The target is a YdhG-like domain-containing protein from a Gracilibacteria bacterium, and the sequence shown may be just one domain of it. The site takes in its N-terminal tail, the helical stretches that follow, and neighbouring loops from farther along the chain.

Target sequence: MQTPQTIQDYISQFPQDIQIILENIKKLISETNPQLTQSINYGIPTFKHKGKNFVHFGAFKDHIGFFPGPKTIEKFKSDLQDFKISKGTIQFSLDKKIPYDLIQKIVDYKNKEEAK

The binder is an antibody Fv, which starts as: VH: EVQLQESGPSLVKPSQTLSLTCSVTGDSNLFIPYSWIRKFPGNKLEYMGYIYQKDRTYYHPSLKSRISITRDTSKNQHYLQLSSVTTEDTATYYCANGGLFYWGEGTLVTVSA VL: DIVLTQSPATLSVTPGDSVSLSCRASQSVDNKLHWYQQKSHESPRLLIKYASTLNSGIPSRFSGSGSGTDFTLSINSVETEDFGMYFCQQQISNLRTFGGGTKLEIK

Every structure and outcome here is a computer's estimate of the interface, and none comes from an experiment. Numbering runs sequentially along each chain. Binder residues are marked heavy or light, and all others belong to the target.

In the starting model, the heavy chain meets target Gln2, the stretch from Gln13 to Pro15, and the loop carrying Phe60 and Lys61. The light chain makes mostly polar contacts between target Gln8 and Gln16. Each variant is built on the best design so far and compared with it, and its swaps are kept only if it comes out ahead.

What happens with heavy Tyr52Leu/light Arg96Thr? The variant is predicted to bind far worse. Leucine still touches target Phe14 and Pro15 but misses Ile18, which the tyrosine reaches, and threonine gives up the arginine's hydrogen bond to the Phe14 backbone. Both side chains get shorter, and this variant cannot tell us which loss matters more.

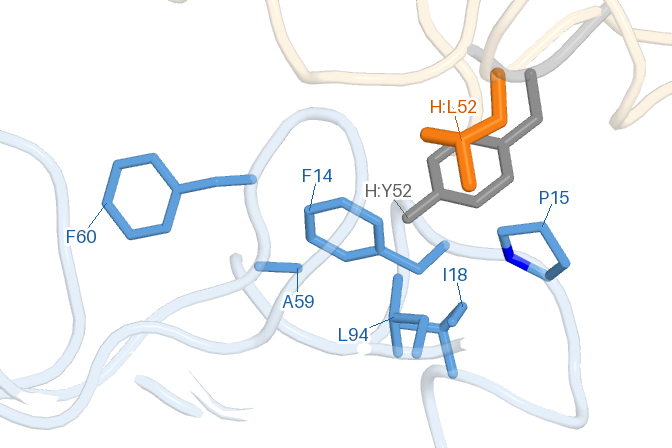
Heavy Tyr52Leu is shown with the old side chain in gray, the new one in orange, and target residues including Phe14, Pro15 and Ile18 in blue. The close-ups each come from a single predicted structure, whose polar contacts are dashed; the text goes by what most predictions agree on, which may be fewer bonds.

How does light Tyr50Arg fare? It is expected to reduce affinity. This CDR-L2 tyrosine lies against target Gln8 and Asp9 and hydrogen bonds to both, as well as to Ser12. Arginine keeps in touch with Gln8 and forms a salt bridge with Asp9, but loses Ser12. A matching charge apparently cannot replace the fit of the ring and its hydroxyl.

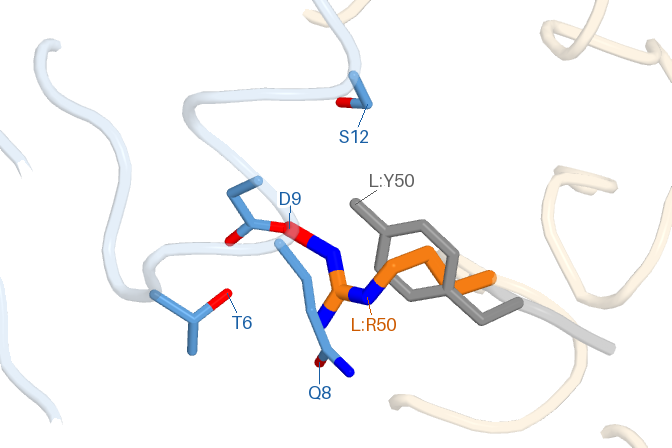
Light Tyr50Arg is shown beside target Gln8, Asp9 and Ser12.

What about heavy Pro33Lys/heavy Tyr102Gln? The calculation strongly disfavors it. Beforehand, the CDR-H1 proline rests on target Gln13 and Phe14, and the CDR-H3 tyrosine on Gln2. Afterwards the binder cannot be placed reliably, so there are no new contacts to read. A long, charged lysine may suit the proline's niche poorly, but either swap could be responsible.

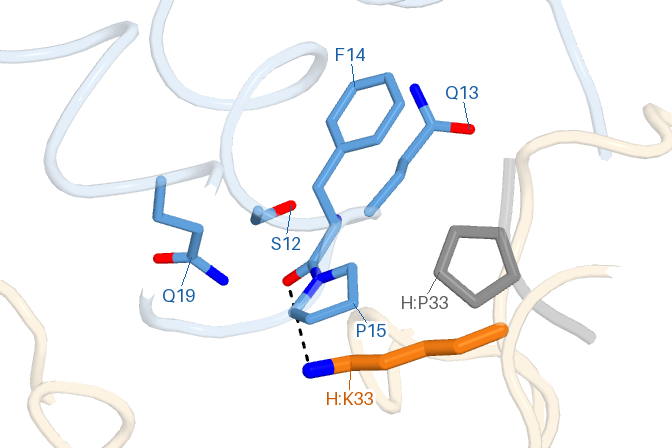
Heavy Pro33Lys appears with target Gln13, Phe14 and Pro15.

Where does heavy Gln53Arg/light Asn94Asp take us? It is predicted to bind better, and both swaps are carried forward. In CDR-H2, arginine trades the glutamine's hydrogen bonds to the backbone of target Phe60 and Lys61 for contact with Leu94, while still leaning on Lys61. Next door, heavy Lys54 gains contact with Asp62 and a salt bridge with Asp95. In CDR-L3, aspartate preserves the asparagine's bond to the Gln16 backbone. The new charge pairing may help, though neither swap is tested alone.

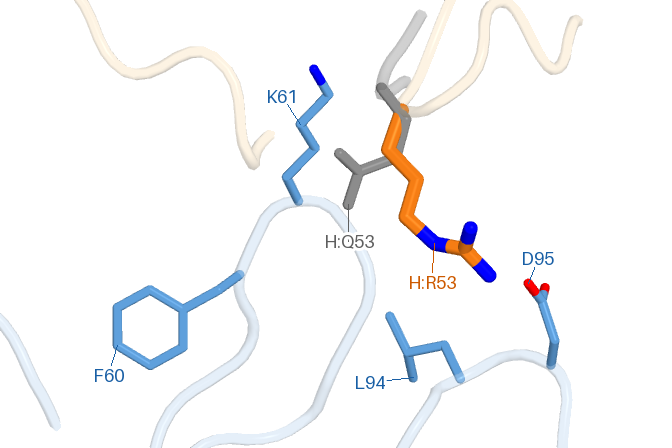
Heavy Gln53Arg is drawn with target Phe60, Lys61, Leu94 and Asp95.

What would you expect of heavy Phe31Gln/light Tyr50Thr? It underperforms badly in silico. The CDR-H1 phenylalanine sits against target Phe60 and Lys61, whereas glutamine finds no lasting partner. Threonine touches only Gln8, without the tyrosine's hydrogen bonds to Asp9 and Ser12. Removing aromatic rings from separate parts of the site probably loosens both.

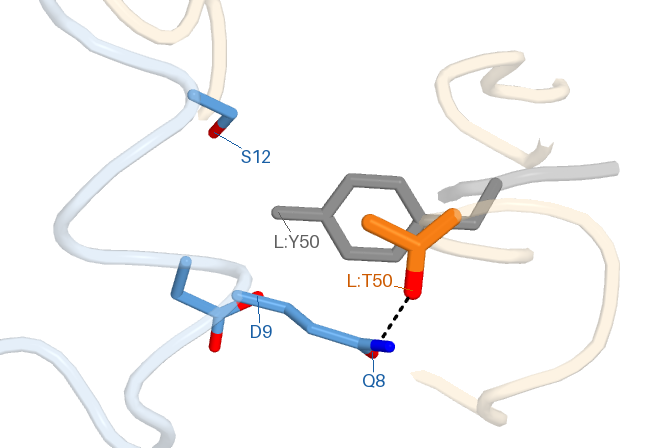
Light Tyr50Thr is shown near target Gln8, Asp9 and Ser12.

And heavy Tyr50Met? The calculation disfavors this swap. Methionine touches target Pro15 just as the CDR-H2 tyrosine does, but heavy Ile32 and heavy Tyr52 lose Phe14, and heavy Pro33 loses Pro15. In this version of the binder, the ring may help position its neighbours.

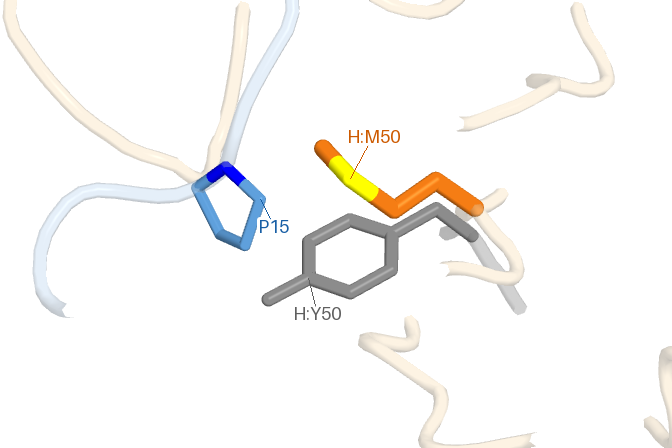
Heavy Tyr50Met is drawn next to target Pro15.

What comes of heavy Tyr102Leu/light Ile92Phe? Predicted binding gets worse. The tyrosine covers target Met1 and Gln2, while leucine only grazes Met1. The new phenylalanine in CDR-L3 firms up a faint contact with Gln16, but through a backbone hydrogen bond that makes no direct use of its ring. Light Tyr50 also loses its bond to Asp9. A looser hold on the target's tail is one plausible cost.

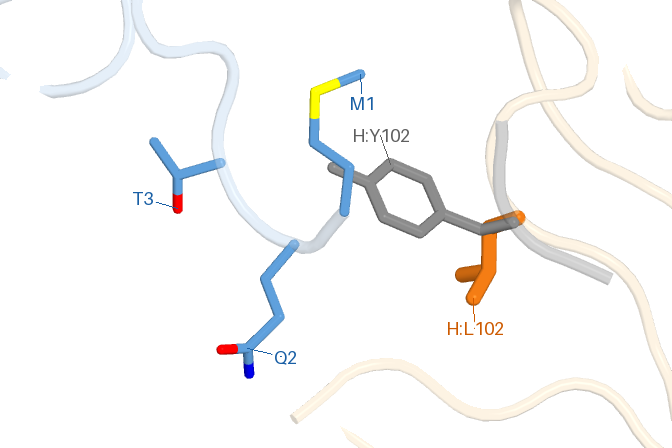
Heavy Tyr102Leu appears beside target Met1, Gln2 and Thr3.

How about heavy Lys54Tyr/heavy Gly99Leu? This pair is expected to reduce affinity. Tyrosine touches target Lys61 but cannot form the lysine's salt bridges with Asp62 and Asp95. In CDR-H3, leucine reaches Asp9, Ser12 and Gln13, where glycine makes hardly any contact. The added packing seems not to make up for what CDR-H2 loses, although the extra bulk could itself be a burden.

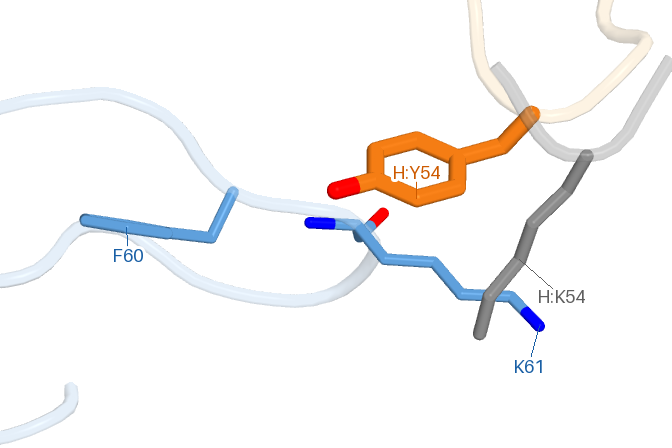
Heavy Lys54Tyr is shown with target Phe60 and Lys61, with the old binder laid onto the new pose.

What does heavy Tyr50Val/heavy Tyr102His do? It is predicted to bind much worse. The tyrosines contact target Pro15 and the Met1–Gln2 tail, respectively, and with smaller residues in their places no dependable arrangement of the complex emerges. The contacts therefore cannot apportion the blame.

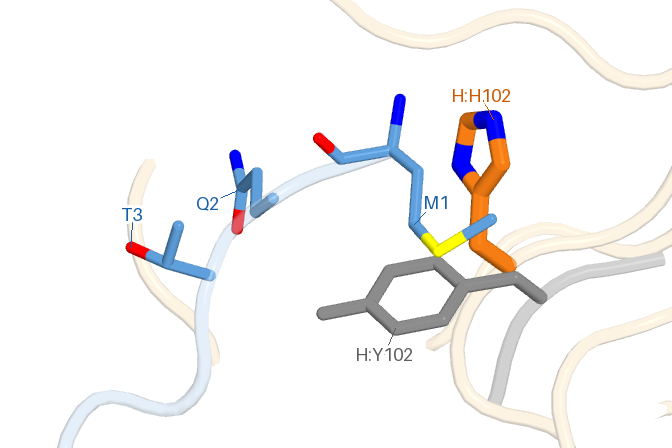
Heavy Tyr102His is drawn with target Met1, Gln2 and Thr3.

What if we make heavy Gly98His/light Gln91Leu? The variant underperforms in silico. Histidine settles against target Gln13, which the CDR-H3 glycine only brushes, and the CDR-L3 swap exchanges a faint contact with Ser12 for an equally faint one with Gln19. Other contacts appear, while heavy Lys54 stops packing against Asp62. These changes do not readily explain the result.

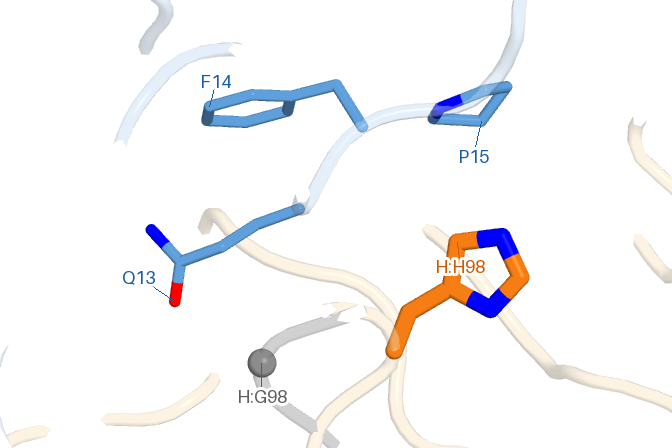
Heavy Gly98His appears near target Gln13, Phe14 and Pro15.

How does heavy Gly99Tyr/light Asp94Glu compare? It is expected to reduce affinity sharply. Tyrosine presses on target Gln13, where glycine scarcely reaches, and glutamate keeps the aspartate's bond to the Gln16 backbone while adding some packing. Light Tyr50, however, no longer lies against Asp9. The larger residues may disturb the fit, but the contacts show little to account for so large a drop.

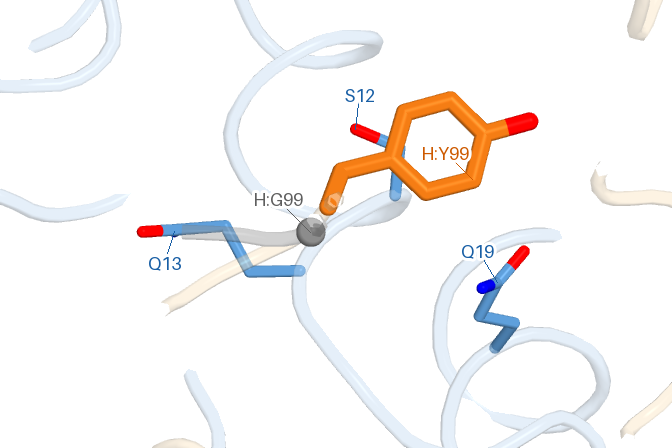
Heavy Gly99Tyr is shown with target Ser12, Gln13 and Gln19.

What is the effect of light Arg96Ser? It is favored by the calculation and joins the best design so far. By now this CDR-L3 arginine only skims target Ser12 and Phe14, and serine makes no persistent contact, so no new interaction explains the gain. Perhaps a large, charged side chain with no good partner is a liability here. That casts suspicion on heavy Tyr52Leu in the first variant, although threonine and serine need not behave alike.

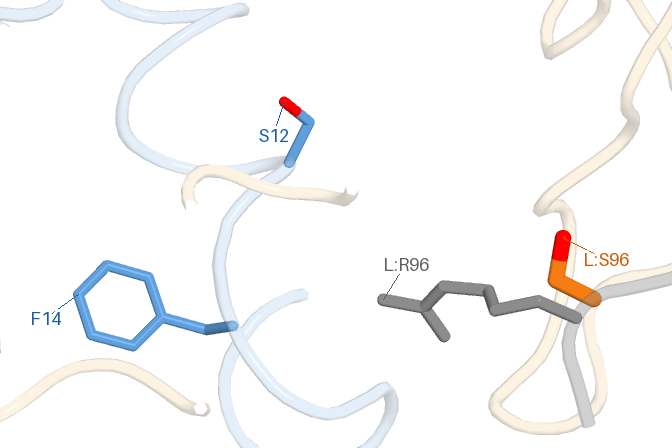
Light Arg96Ser is drawn beside target Ser12 and Phe14.

What follows from heavy Phe31Glu/heavy Arg53Leu? The design is predicted to bind worse. Glutamate retains the phenylalanine's contact with target Phe60 but loses Lys61. Leucine touches Lys61, yet lacks both the hydrogen bond that arginine now makes to its backbone and the reach to Leu94. Heavy Lys54 also loses its salt bridges with Asp62 and Asp95, suggesting that the disturbance spreads along CDR-H2.

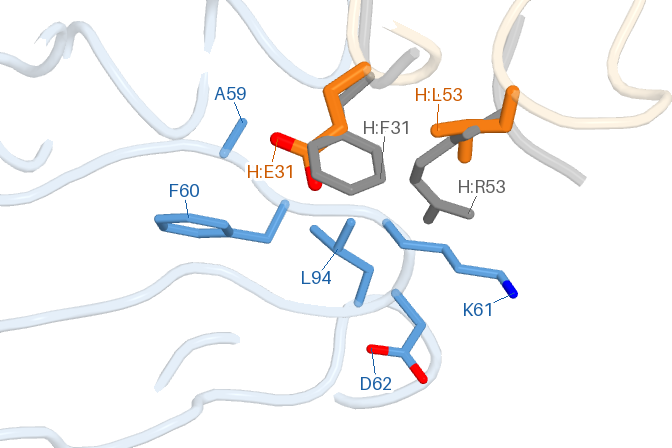
Heavy Phe31Glu/heavy Arg53Leu is shown with target Phe60, Lys61, Asp62 and Leu94.

And heavy Asn29Met/heavy Arg53Phe? This one is heavily disfavored by the calculation. Heavy position 29 has no stable contact with the target before or after. Phenylalanine lies against Lys61 and Asp62 but gives up the arginine's backbone hydrogen bond and its contact with Leu94, and heavy Lys54 parts from Asp95. Heavy position 53 seems to need a hydrogen bond donor, though an indirect effect of the methionine remains possible.

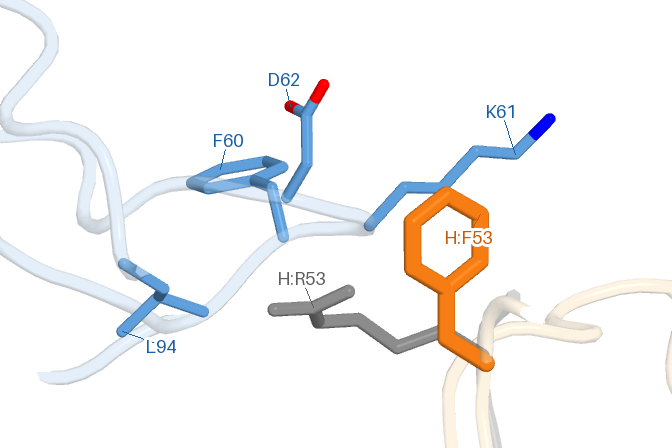
Heavy Arg53Phe appears among target Phe60, Lys61, Asp62 and Leu94.

What do we get from light Lys49Arg? Affinity is expected to fall. Either residue at this framework position forms a salt bridge with target Asp9, and arginine adds packing against it, but neighbouring light Tyr50 loses its hydrogen bond to the same aspartate. The broader guanidinium group may interfere with the way these neighbours share Asp9.

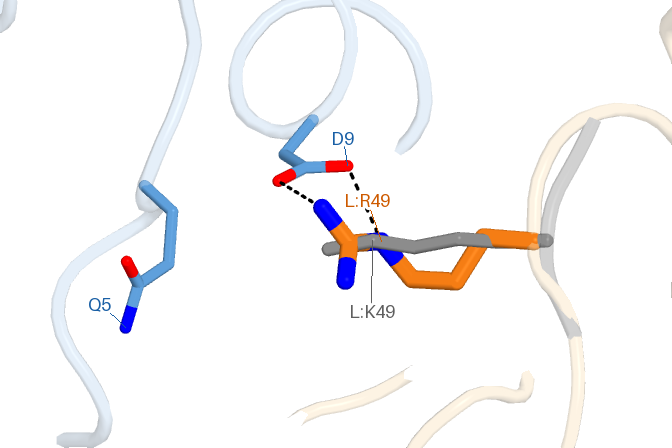
Light Lys49Arg is drawn with target Gln5 and Asp9.

How does heavy Tyr50Met/heavy Arg53Gln turn out? It outperforms the best design so far in silico, and both swaps are kept. Methionine maintains the contact with target Pro15. Glutamine, the starting residue at its position, holds on to Lys61 and Leu94, adds Phe14, and hydrogen bonds to the backbone of Phe60 in place of Lys61. Since the methionine alone is disfavored in an earlier variant, the glutamine may drive the gain. But the swaps could also cooperate, and light Ser96 is now part of the background.

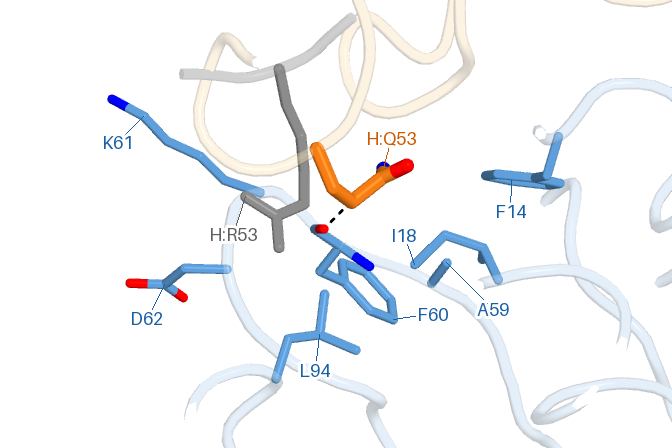
Heavy Arg53Gln is shown with target Phe14, Phe60, Lys61 and Leu94.

What happens with heavy Pro33Glu/light Tyr50Thr? It is predicted to bind far worse. The swaps remove the proline that rests on target Gln13 and Phe14 and the tyrosine that bonds to Asp9 and Ser12, and the resulting complex is too uncertain to interpret. Every variant that alters either position fares poorly, though the proline is never changed on its own.

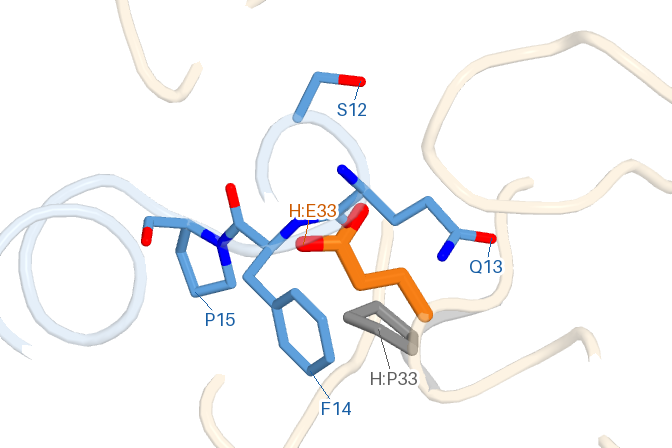
Heavy Pro33Glu is drawn near target Gln13, Phe14 and Pro15, with the variant laid onto the earlier design's pose.

Which design comes out best overall? It is the one carrying heavy Tyr50Met/light Asn94Asp/light Arg96Ser, with heavy Gln53 restored. It is predicted to bind far better than the start, and its interface is modelled with confidence.

Final sequence: VH: EVQLQESGPSLVKPSQTLSLTCSVTGDSNLFIPYSWIRKFPGNKLEYMGMIYQKDRTYYHPSLKSRISITRDTSKNQHYLQLSSVTTEDTATYYCANGGLFYWGEGTLVTVSA VL: DIVLTQSPATLSVTPGDSVSLSCRASQSVDNKLHWYQQKSHESPRLLIKYASTLNSGIPSRFSGSGSGTDFTLSINSVETEDFGMYFCQQQISDLSTFGGGTKLEIK

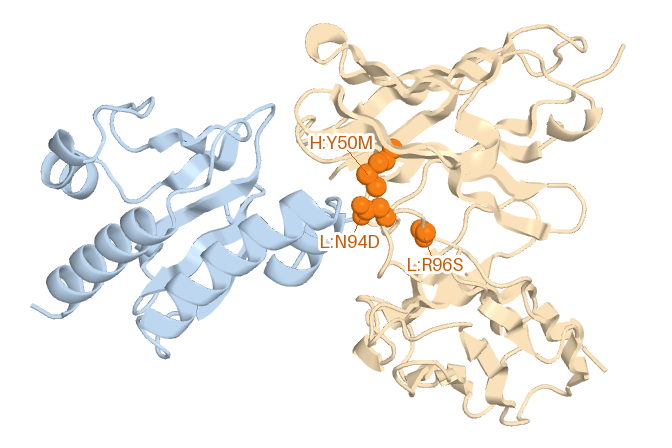
The whole final complex is shown with the target in pale blue, the binder in pale orange, and the side chains that differ from the start as orange spheres.

So what does this target want from a binder? The predictions favor a compact proline at heavy 33 against target Gln13 and Phe14, with heavy Tyr52 and, depending on its surroundings, methionine or tyrosine at heavy 50 over Pro15. They favor aromatic rings around that centre: heavy Phe31 on Phe60 and Lys61, heavy Tyr102 on the N-terminal tail, and light Tyr50 along Gln8, Asp9 and Ser12. Among polar residues, they prefer lysines at light 49 and heavy 54 facing the target's aspartates, a hydrogen bond donor such as glutamine at heavy 53, aspartate at light 94 beside Gln16, and a small serine at light 96.

The predictions go against trading away those outer rings, putting charge at heavy 33, making heavy 53 hydrophobic, or adding bulk at heavy Gly98 and heavy Gly99, though much of that evidence comes from paired swaps. Above all, they favor side chains that leave their neighbours' hydrogen bonds and salt bridges intact over ones that merely touch more of the target.